The target was a bacteriophage protein from Pseudomonadota: MKSLVILDGDYLIFDATFGSRIVIIPAPPKISGSGHATIGERKMCIEGDEAKVQVAATYTTTTHTIPGSGIVSIKELKPGHLAQGCLSGEVLITKGQEPFTASFRPTILAMTPVGSPDVSLDSDGTGEFISSQKGVYAG

The starting nanobody, numbered sequentially rather than by an antibody scheme, was: QLQLVESGGGLVQAGGSMRLSCAASGFSNLVLMGWHRQAPGKQRELVAKISEPIIVYDDSVKGRFTISRDNTKNTVYLQMNSLKVEDTAVYYCAAQLLYPEPYRVYWGQGTQVTVSS

Computed backbone of the complex, before any changes:
């Protein structure tokens, strides 16, 4: 199924919920594209570019109200996010038909008011690419 | 200035249908819209969200509710079929801009949906 090609500098939007954690991202997240093919002046994003997305964030849980921090990343793209590039031979990243899997890795644990820490395990969430272009599909 | 206005709520018998509408005004870069609901004594929960072509439903409404969006009018709809008493709640329209505040959720004032047995 075809979907919109993702370009260098396109934005991401992550669901705030990563398991029991509510994650707040203070800086606008973008993906950097490294493909050789372009749309206008902007490189297409290719497989592997999603691994470069690492976004600093803070978080709480319902009981751990003293904020912690960590890194949001893309854990897994679904098959629908990937398309063979006919002209370039590169595997392109597209918006897909469903959210991708995201991960939050805490680096500073959130705490309860009495100082009991959250668990140190990663938690999963979801996210989506926001395509800045509307005319080019792959898949 | 930025405004979300819900309409279409009311009283309906179980098994019935209802269509909610939410018109967004003052938004210039609206990328994600959705519906949440809050039953008495419960937390607000996601019902459905749309960022075309991606649609996400809560499991409790999948197959019964349909979200759609008219981008020319900046309006999102929720078609609710096979309504159950458990669907009784205040339904809130939600919207997110691309930037500068990508995690800020803008909310409507809500519309009551009451499903009677």
């Amino acid at each position: 199924m075809k979907s919109l090609v993702i370009l260098d500098g396109d934005y991401l939007i992550f669901d705030a919920t990563f398991g029991s954690r509510i994650v707040i991202i203070p800086a606008p997240p973008k993906i950097s594209g490294s493909g050789h093919a372009t749309i206008g002046e902007r490189k297409m994003c290719i497989e592997g570019d999603e691994a470069k997305v690492q976004v600093a964030a803070t978080y709480t849980t319902t009981t751990h109200t003293i904020p912690g921090s960590g890194i949001v990343s893309i854990k897994e793209l679904k098959p629908g996010h990937l398309a063979q590039g006919c002209l370039s031979g590169e595997v392109l990243i597209t918006k897909g038909q469903e959210p991708f899997t995201a991960s939050f890795r805490p680096t500073i644990l959130a705490m309860t008011p009495v100082g009991s820490p959250d668990v140190s395990l990663d938690s999963d969430g979801t996210g989506e690419f926001i395509s800045s272009q509307k005319g080019v599909y792959a898949g | 200035q930025l405004q979300l206005v819900e309409s279409g709520g009311g009283l309906v018998q179980a098994g019935g249908s209802m269509r909610l509408s939410c018109a967004a005004s003052g938004f210039s870069n609206l990328v994600l819209m959705g519906w949440h609901r809050q039953a008495p004594g419960k937390q607000r929960e996601l019902v459905a969200k749309i960022s075309e072509p991606i649609i996400v439903y809560d499991d409790s409404v999948k197959g019964r509710f349909t979200i759609s969006r008219d981008n020319t009018k900046n309006t999102v709809y929720l078609q609710m079929n096979s309504l159950k008493v458990e669907d009784t709640a205040v339904y809130y329209c939600a919207a997110q801009l691309l930037y500068p505040e990508p995690y800020r959720v803008y909310w409507g004032q809500g519309t009551q949906v009451t499903v009677s047995s």

All the structures and binding outcomes described here are computational predictions, not measured results.

## Mutant 1: L98→M

The swap L98→M, in CDR3, was inferior by the score to the starting design, which stayed on as the current lead. The leucine had rested against target Y11 and I130, whereas the mutant could not be placed reliably on the target. Methionine is also hydrophobic, so the difference may lie in shape, with a branched side chain suiting that patch better than a flexible, linear one.

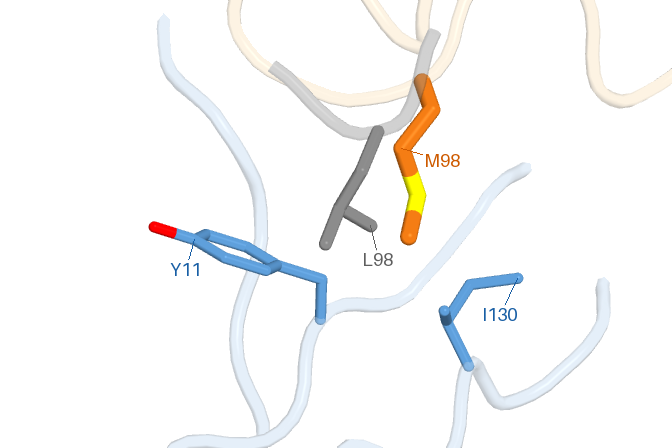
L98→M beside target Y11 and I130, with the old side chain in gray, the new one in orange and target residues in blue. Throughout, dashed lines are the polar contacts of just the one model drawn; the text follows the consensus of the predictions, so the two can differ.

## Mutant 2: Y103→R

Also in CDR3, Y103→R scored as inferior to the current lead. The tyrosine had lain against target F14 and I25, both nonpolar. No dependable complex emerged with arginine, but a likely explanation is that its charge was poorly accommodated on such a greasy surface.

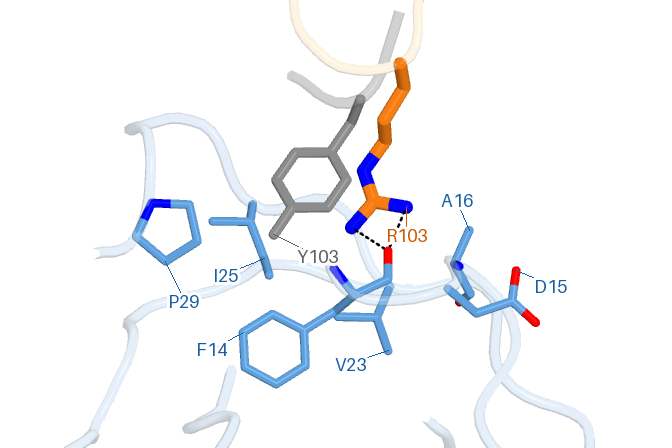
Y103→R with target F14, I25 and their neighbors.

## Mutant 3: V31→S

With V31→S in CDR1, the design was far inferior by the score. The valine had made a hydrophobic contact with target I130, and the mutant's binding mode was left uncertain. Serine is smaller and polar, so it probably offered the isoleucine too little nonpolar surface.

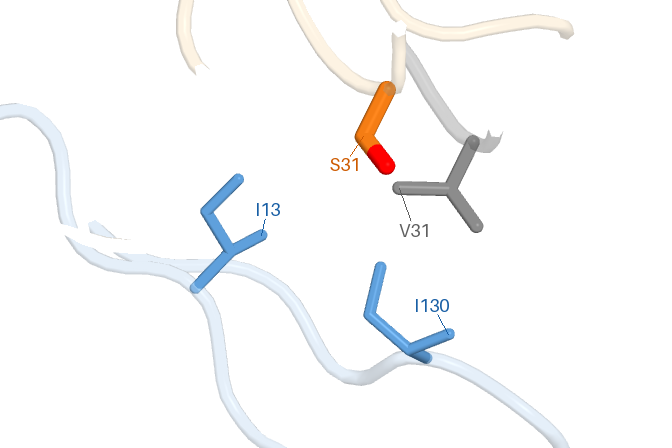
V31→S with target I13 and I130.

## Mutant 4: S51→K

The CDR2 swap S51→K produced a mutant far inferior by the score to the current lead. The serine had been hydrogen-bonded to target K95 and E128. A lysine could in principle pair with E128, but the model found no convincing arrangement. Its long chain presumably could not reproduce the serine's short-range bonding, and it may also have brought a like charge close to target K95.

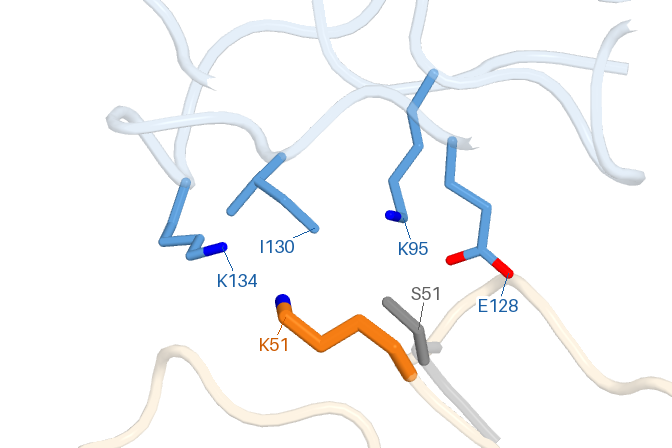
S51→K, laid onto the earlier design's pose, with target K95, E128, I130 and K134.

## Mutant 5: I54→N

By the score, I54→N in CDR2 was inferior. The isoleucine had spread across target K95, Q97, E98, P99 and E128. Most of these are polar at their tips, but their carbon stems and the proline ring provide surface for a hydrophobic partner. Asparagine would plausibly cover that surface less well, although its own position could not be established.

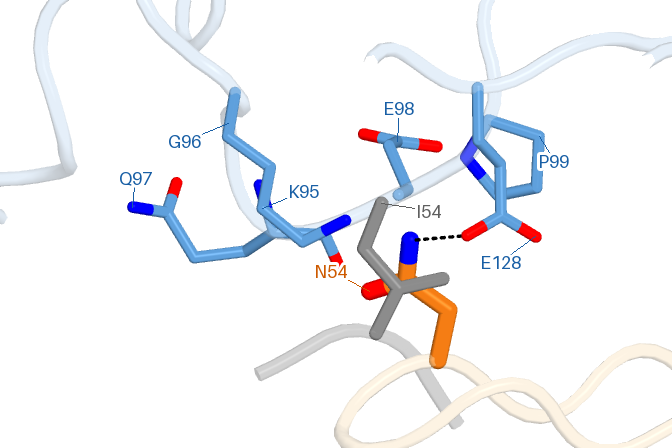
I54→N with the target stretch from K95 to P99, and E128.

## Mutant 6: S51→Q

Back at binder position 51, S51→Q came out far inferior by the score. It removed the hydroxyl from the residue that had bonded to target K95 and E128, and it gave no trustworthy pose. Glutamine is neutral and can both donate and accept hydrogen bonds, so charge alone was unlikely to explain the lysine result. Reach and geometry seemed to matter.

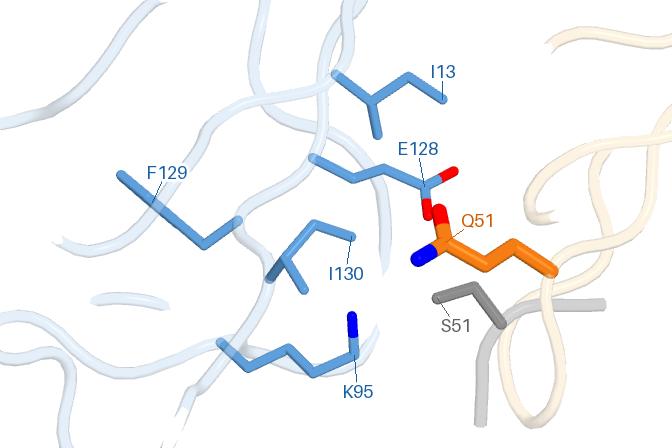
S51→Q among target residues including K95, E128 and I130.

## Mutant 7: L32→D

The mutant carrying L32→D in CDR1 was far inferior to the current lead by the score. The leucine had only grazed target E128, and the aspartate could not be located with confidence, so the contacts hardly accounted for so large a drop. Repulsion from that glutamate, or the cost of partly burying a carboxylate, could have contributed.

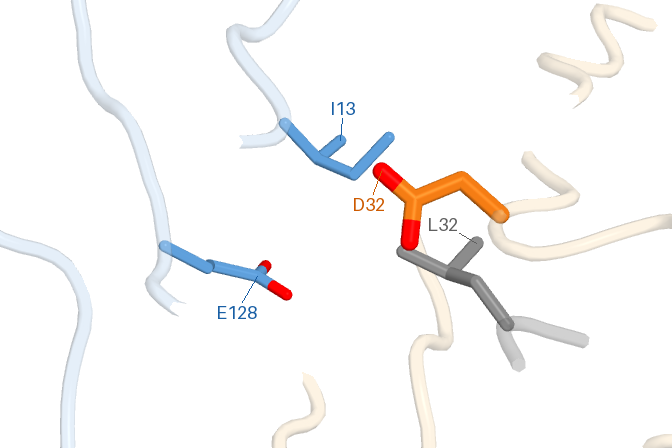
L32→D with target I13 and E128.

## Mutant 8: S51→A

S51→A, in CDR2, left the design far inferior by the score. Alanine keeps the serine's small size but has no side-chain group to bond with target K95 or E128, and the predicted complex was unreliable. Bulk could not be blamed here. Taken with lysine and glutamine, this suggested that the site needed a hydroxyl held close to the backbone.

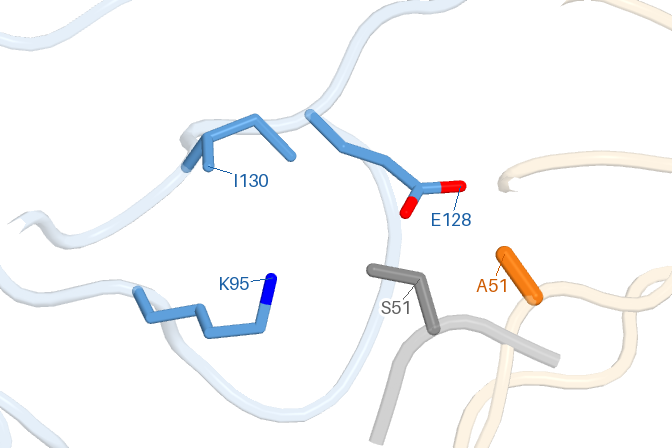
S51→A with target K95, E128 and I130.

## Mutant 9: L32→Y

In CDR1, L32→Y proved inferior by the score, though less severely than the aspartate. The leucine's glancing contact with target E128 explained little, and the tyrosine mutant had no well-defined placement. One reading of both swaps is that this position preferred a medium-sized aliphatic residue and tolerated extra bulk better than a negative charge.

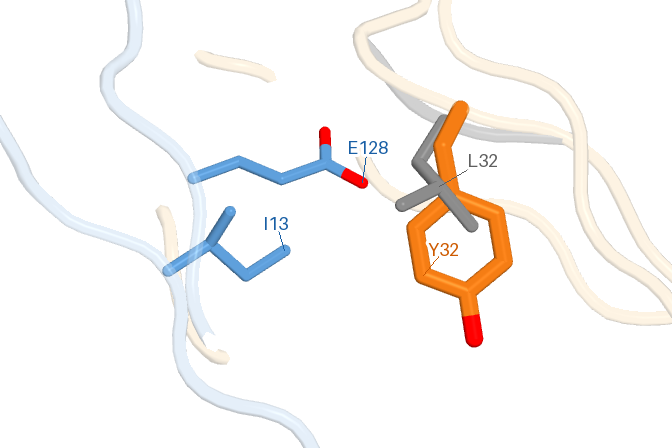
L32→Y with target I13 and E128.

## Mutant 10: Y99→F

The CDR3 swap Y99→F was about level by the score, so the starting design remained the current lead. The tyrosine had just brushed target Y11, and the phenylalanine settled more fully against it. Elsewhere, binder Y103 lost its contact with target F14. The gain and loss may have cancelled, and the hydroxyl at position 99 appeared to contribute little in this design.

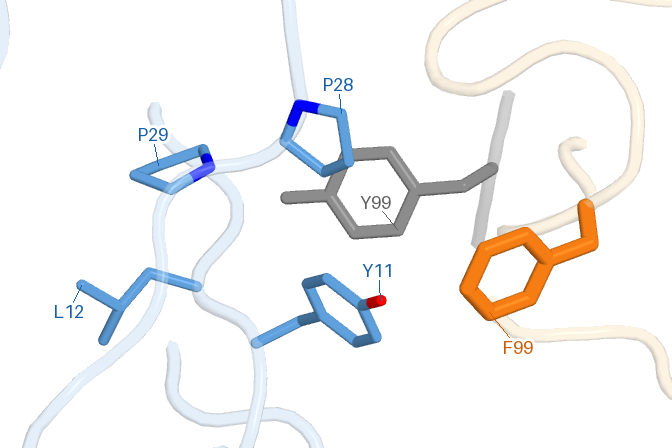
Y99→F with target Y11, L12, P28 and P29.

## Mutant 11: Y103→I

Y103→I, in CDR3, was far superior by the score and became the current lead. Where the tyrosine had met target F14 and I25, the isoleucine nestled among I13, F14, A16, I25 and P29, and its backbone formed a hydrogen bond with that of I25. Isoleucine is compact, wholly nonpolar and inclined to an extended backbone, which probably let the loop sit closer to this hydrophobic patch. That reading also fitted the arginine result.

The nanobody shifted as well. Its V31, L32 and framework H36 picked up contacts with target I13, D15 and T17, respectively. Meanwhile, target K95 lost its hydrogen bond to binder S51 and its close contacts with P53 and I54. The predicted benefit may therefore have reflected the overall reseating as well as the local fit.

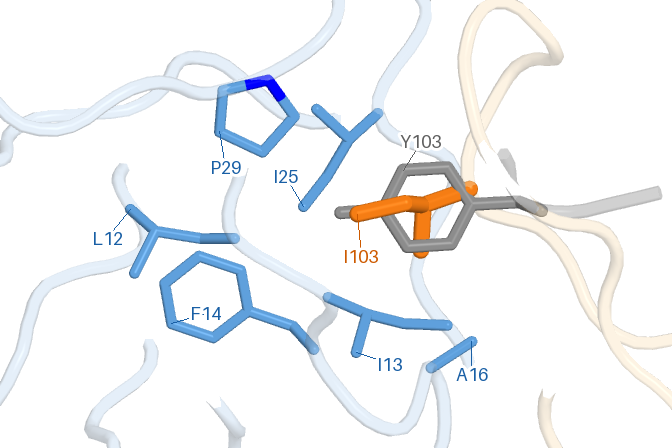
Y103→I with target L12, I13, F14, A16, I25 and P29.

## Mutant 12: Q96→L

Made on the lead that now carried I103, the CDR3 swap Q96→L was inferior by the score. The glutamine had hydrogen-bonded to the backbone of target F14 and A16 while lying against D15 and A16. The leucine instead touched target I13, with the nanobody in a different pose. A leucine side chain cannot satisfy polar backbone groups, and its hydrophobic contact apparently did not make up for that.

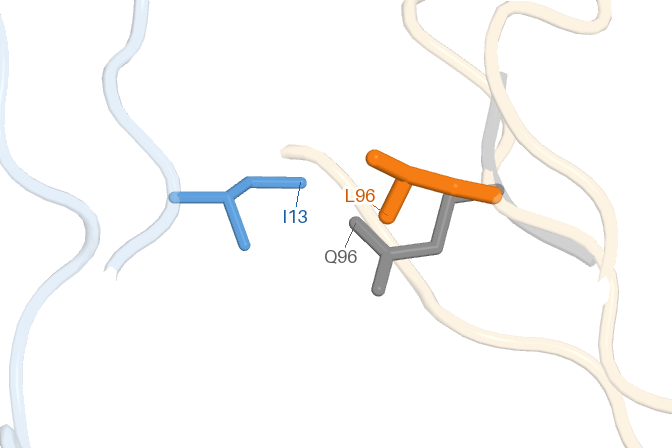
Q96→L beside target I13, with the old binder laid onto the new pose.

## Mutant 13: V56→Y

Compared with the current lead, V56→Y in CDR2 was far inferior by the score. The valine had sat against target P99, and the tyrosine kept that contact while also reaching T126. The binder moved, bringing its L32, L46 and I54 against target I13, D15 and K95, respectively.

In the process, target D15 lost its salt bridge with binder K49 and its contacts with L32 and Q96. The large ring most likely nudged the nanobody out of a favorable arrangement around that aspartate, for which the new contacts were a poor exchange.

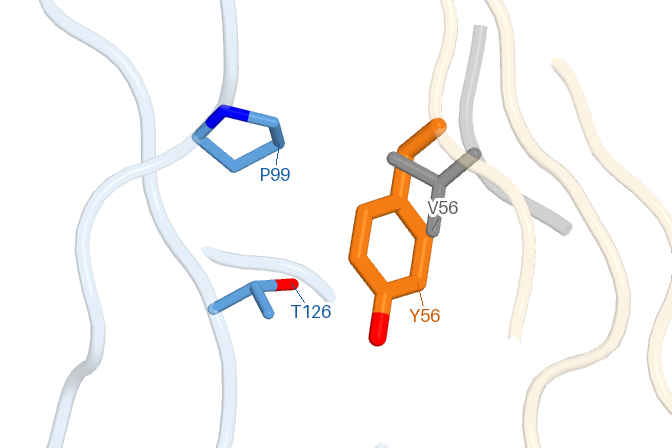
V56→Y with target P99 and T126.

## Mutant 14: P53→D

The CDR2 mutant P53→D was superior by the score and took over as the current lead, with I103 retained. By this stage the proline had been only skimming target K95, and the aspartate made no persistent contact with the target, so direct interactions did not explain the gain. A less constrained loop, better solvation or a distant attraction to the lysine were all possible, but speculative.

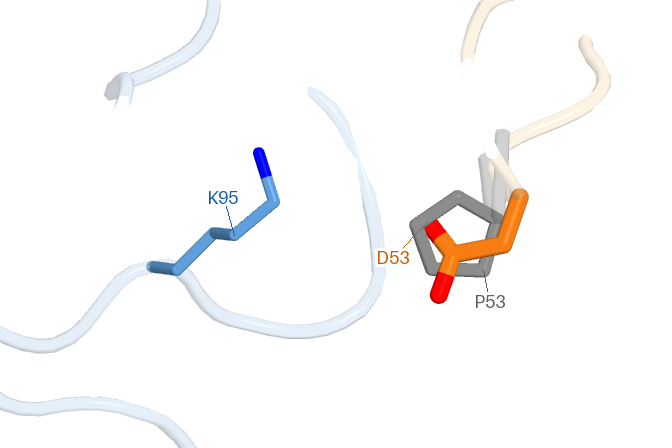
P53→D with target K95.

## Mutant 15: P102→T

Introduced into the lead with D53 and I103, P102→T in CDR3 was far inferior by the score. The proline had fitted against target P26, whereas the threonine made only faint contact along I25, P26, A27 and P28. Binder Q96 also lost its packing against target A16, and Y99 came away from target Y11 and P28. Because the losses spread along CDR3, the proline's rigidity had probably helped to hold the loop in shape.

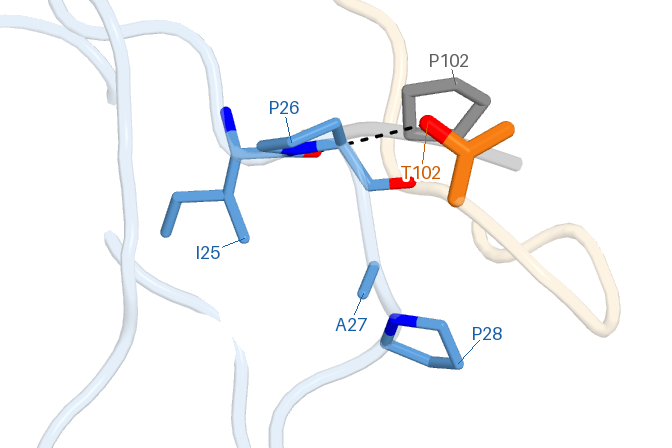
P102→T with target I25, P26, A27 and P28.

## The resulting design

The best design overall was mutant 14, which carried P53→D/Y103→I. It was far superior to the start by the score, and its interface was predicted with confidence.

Its sequence was: QLQLVESGGGLVQAGGSMRLSCAASGFSNLVLMGWHRQAPGKQRELVAKISEDIIVYDDSVKGRFTISRDNTKNTVYLQMNSLKVEDTAVYYCAAQLLYPEPIRVYWGQGTQVTVSS

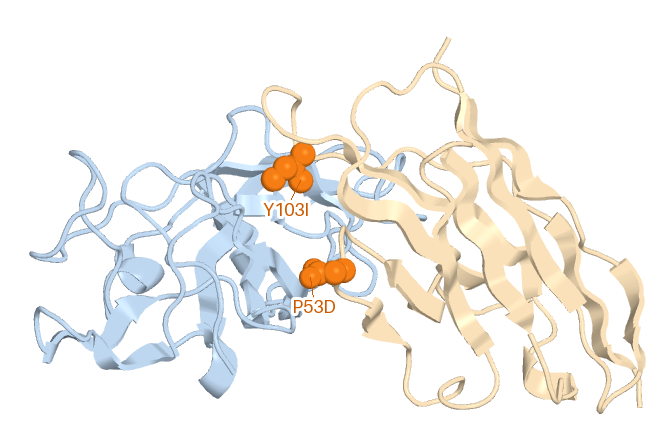
The final complex, with the target in pale blue, the binder in pale orange and the side chains changed by P53→D/Y103→I as orange spheres.

## What this target wants from a binder

The predictions favored aliphatic side chains on the target's hydrophobic surface, above all isoleucine at binder position 103, set among target I13, F14, I25 and P29 and bonded to the I25 backbone. Binder V31 against target I13, L98 against I130, and I54 over Q97 to P99 and E128 followed the same pattern. Leucine was also preferred at position 32, and proline at 102 beside target P26.

The favored polar contacts were specific: binder S51 to target E128, binder Q96 to the backbone of target F14 and A16, and probably the salt bridge from binder K49 to target D15, although K49 itself was never swapped. Aspartate was preferred to proline at position 53 without any lasting contact, and position 99 accepted tyrosine or phenylalanine in the starting design.

The predictions argued against arginine at 103, aspartate or tyrosine at 32, small polar residues at 31 and 54, methionine at 98, leucine at 96 and threonine at 102. They also disfavored every replacement tried for S51, and a bulky ring in place of the small V56.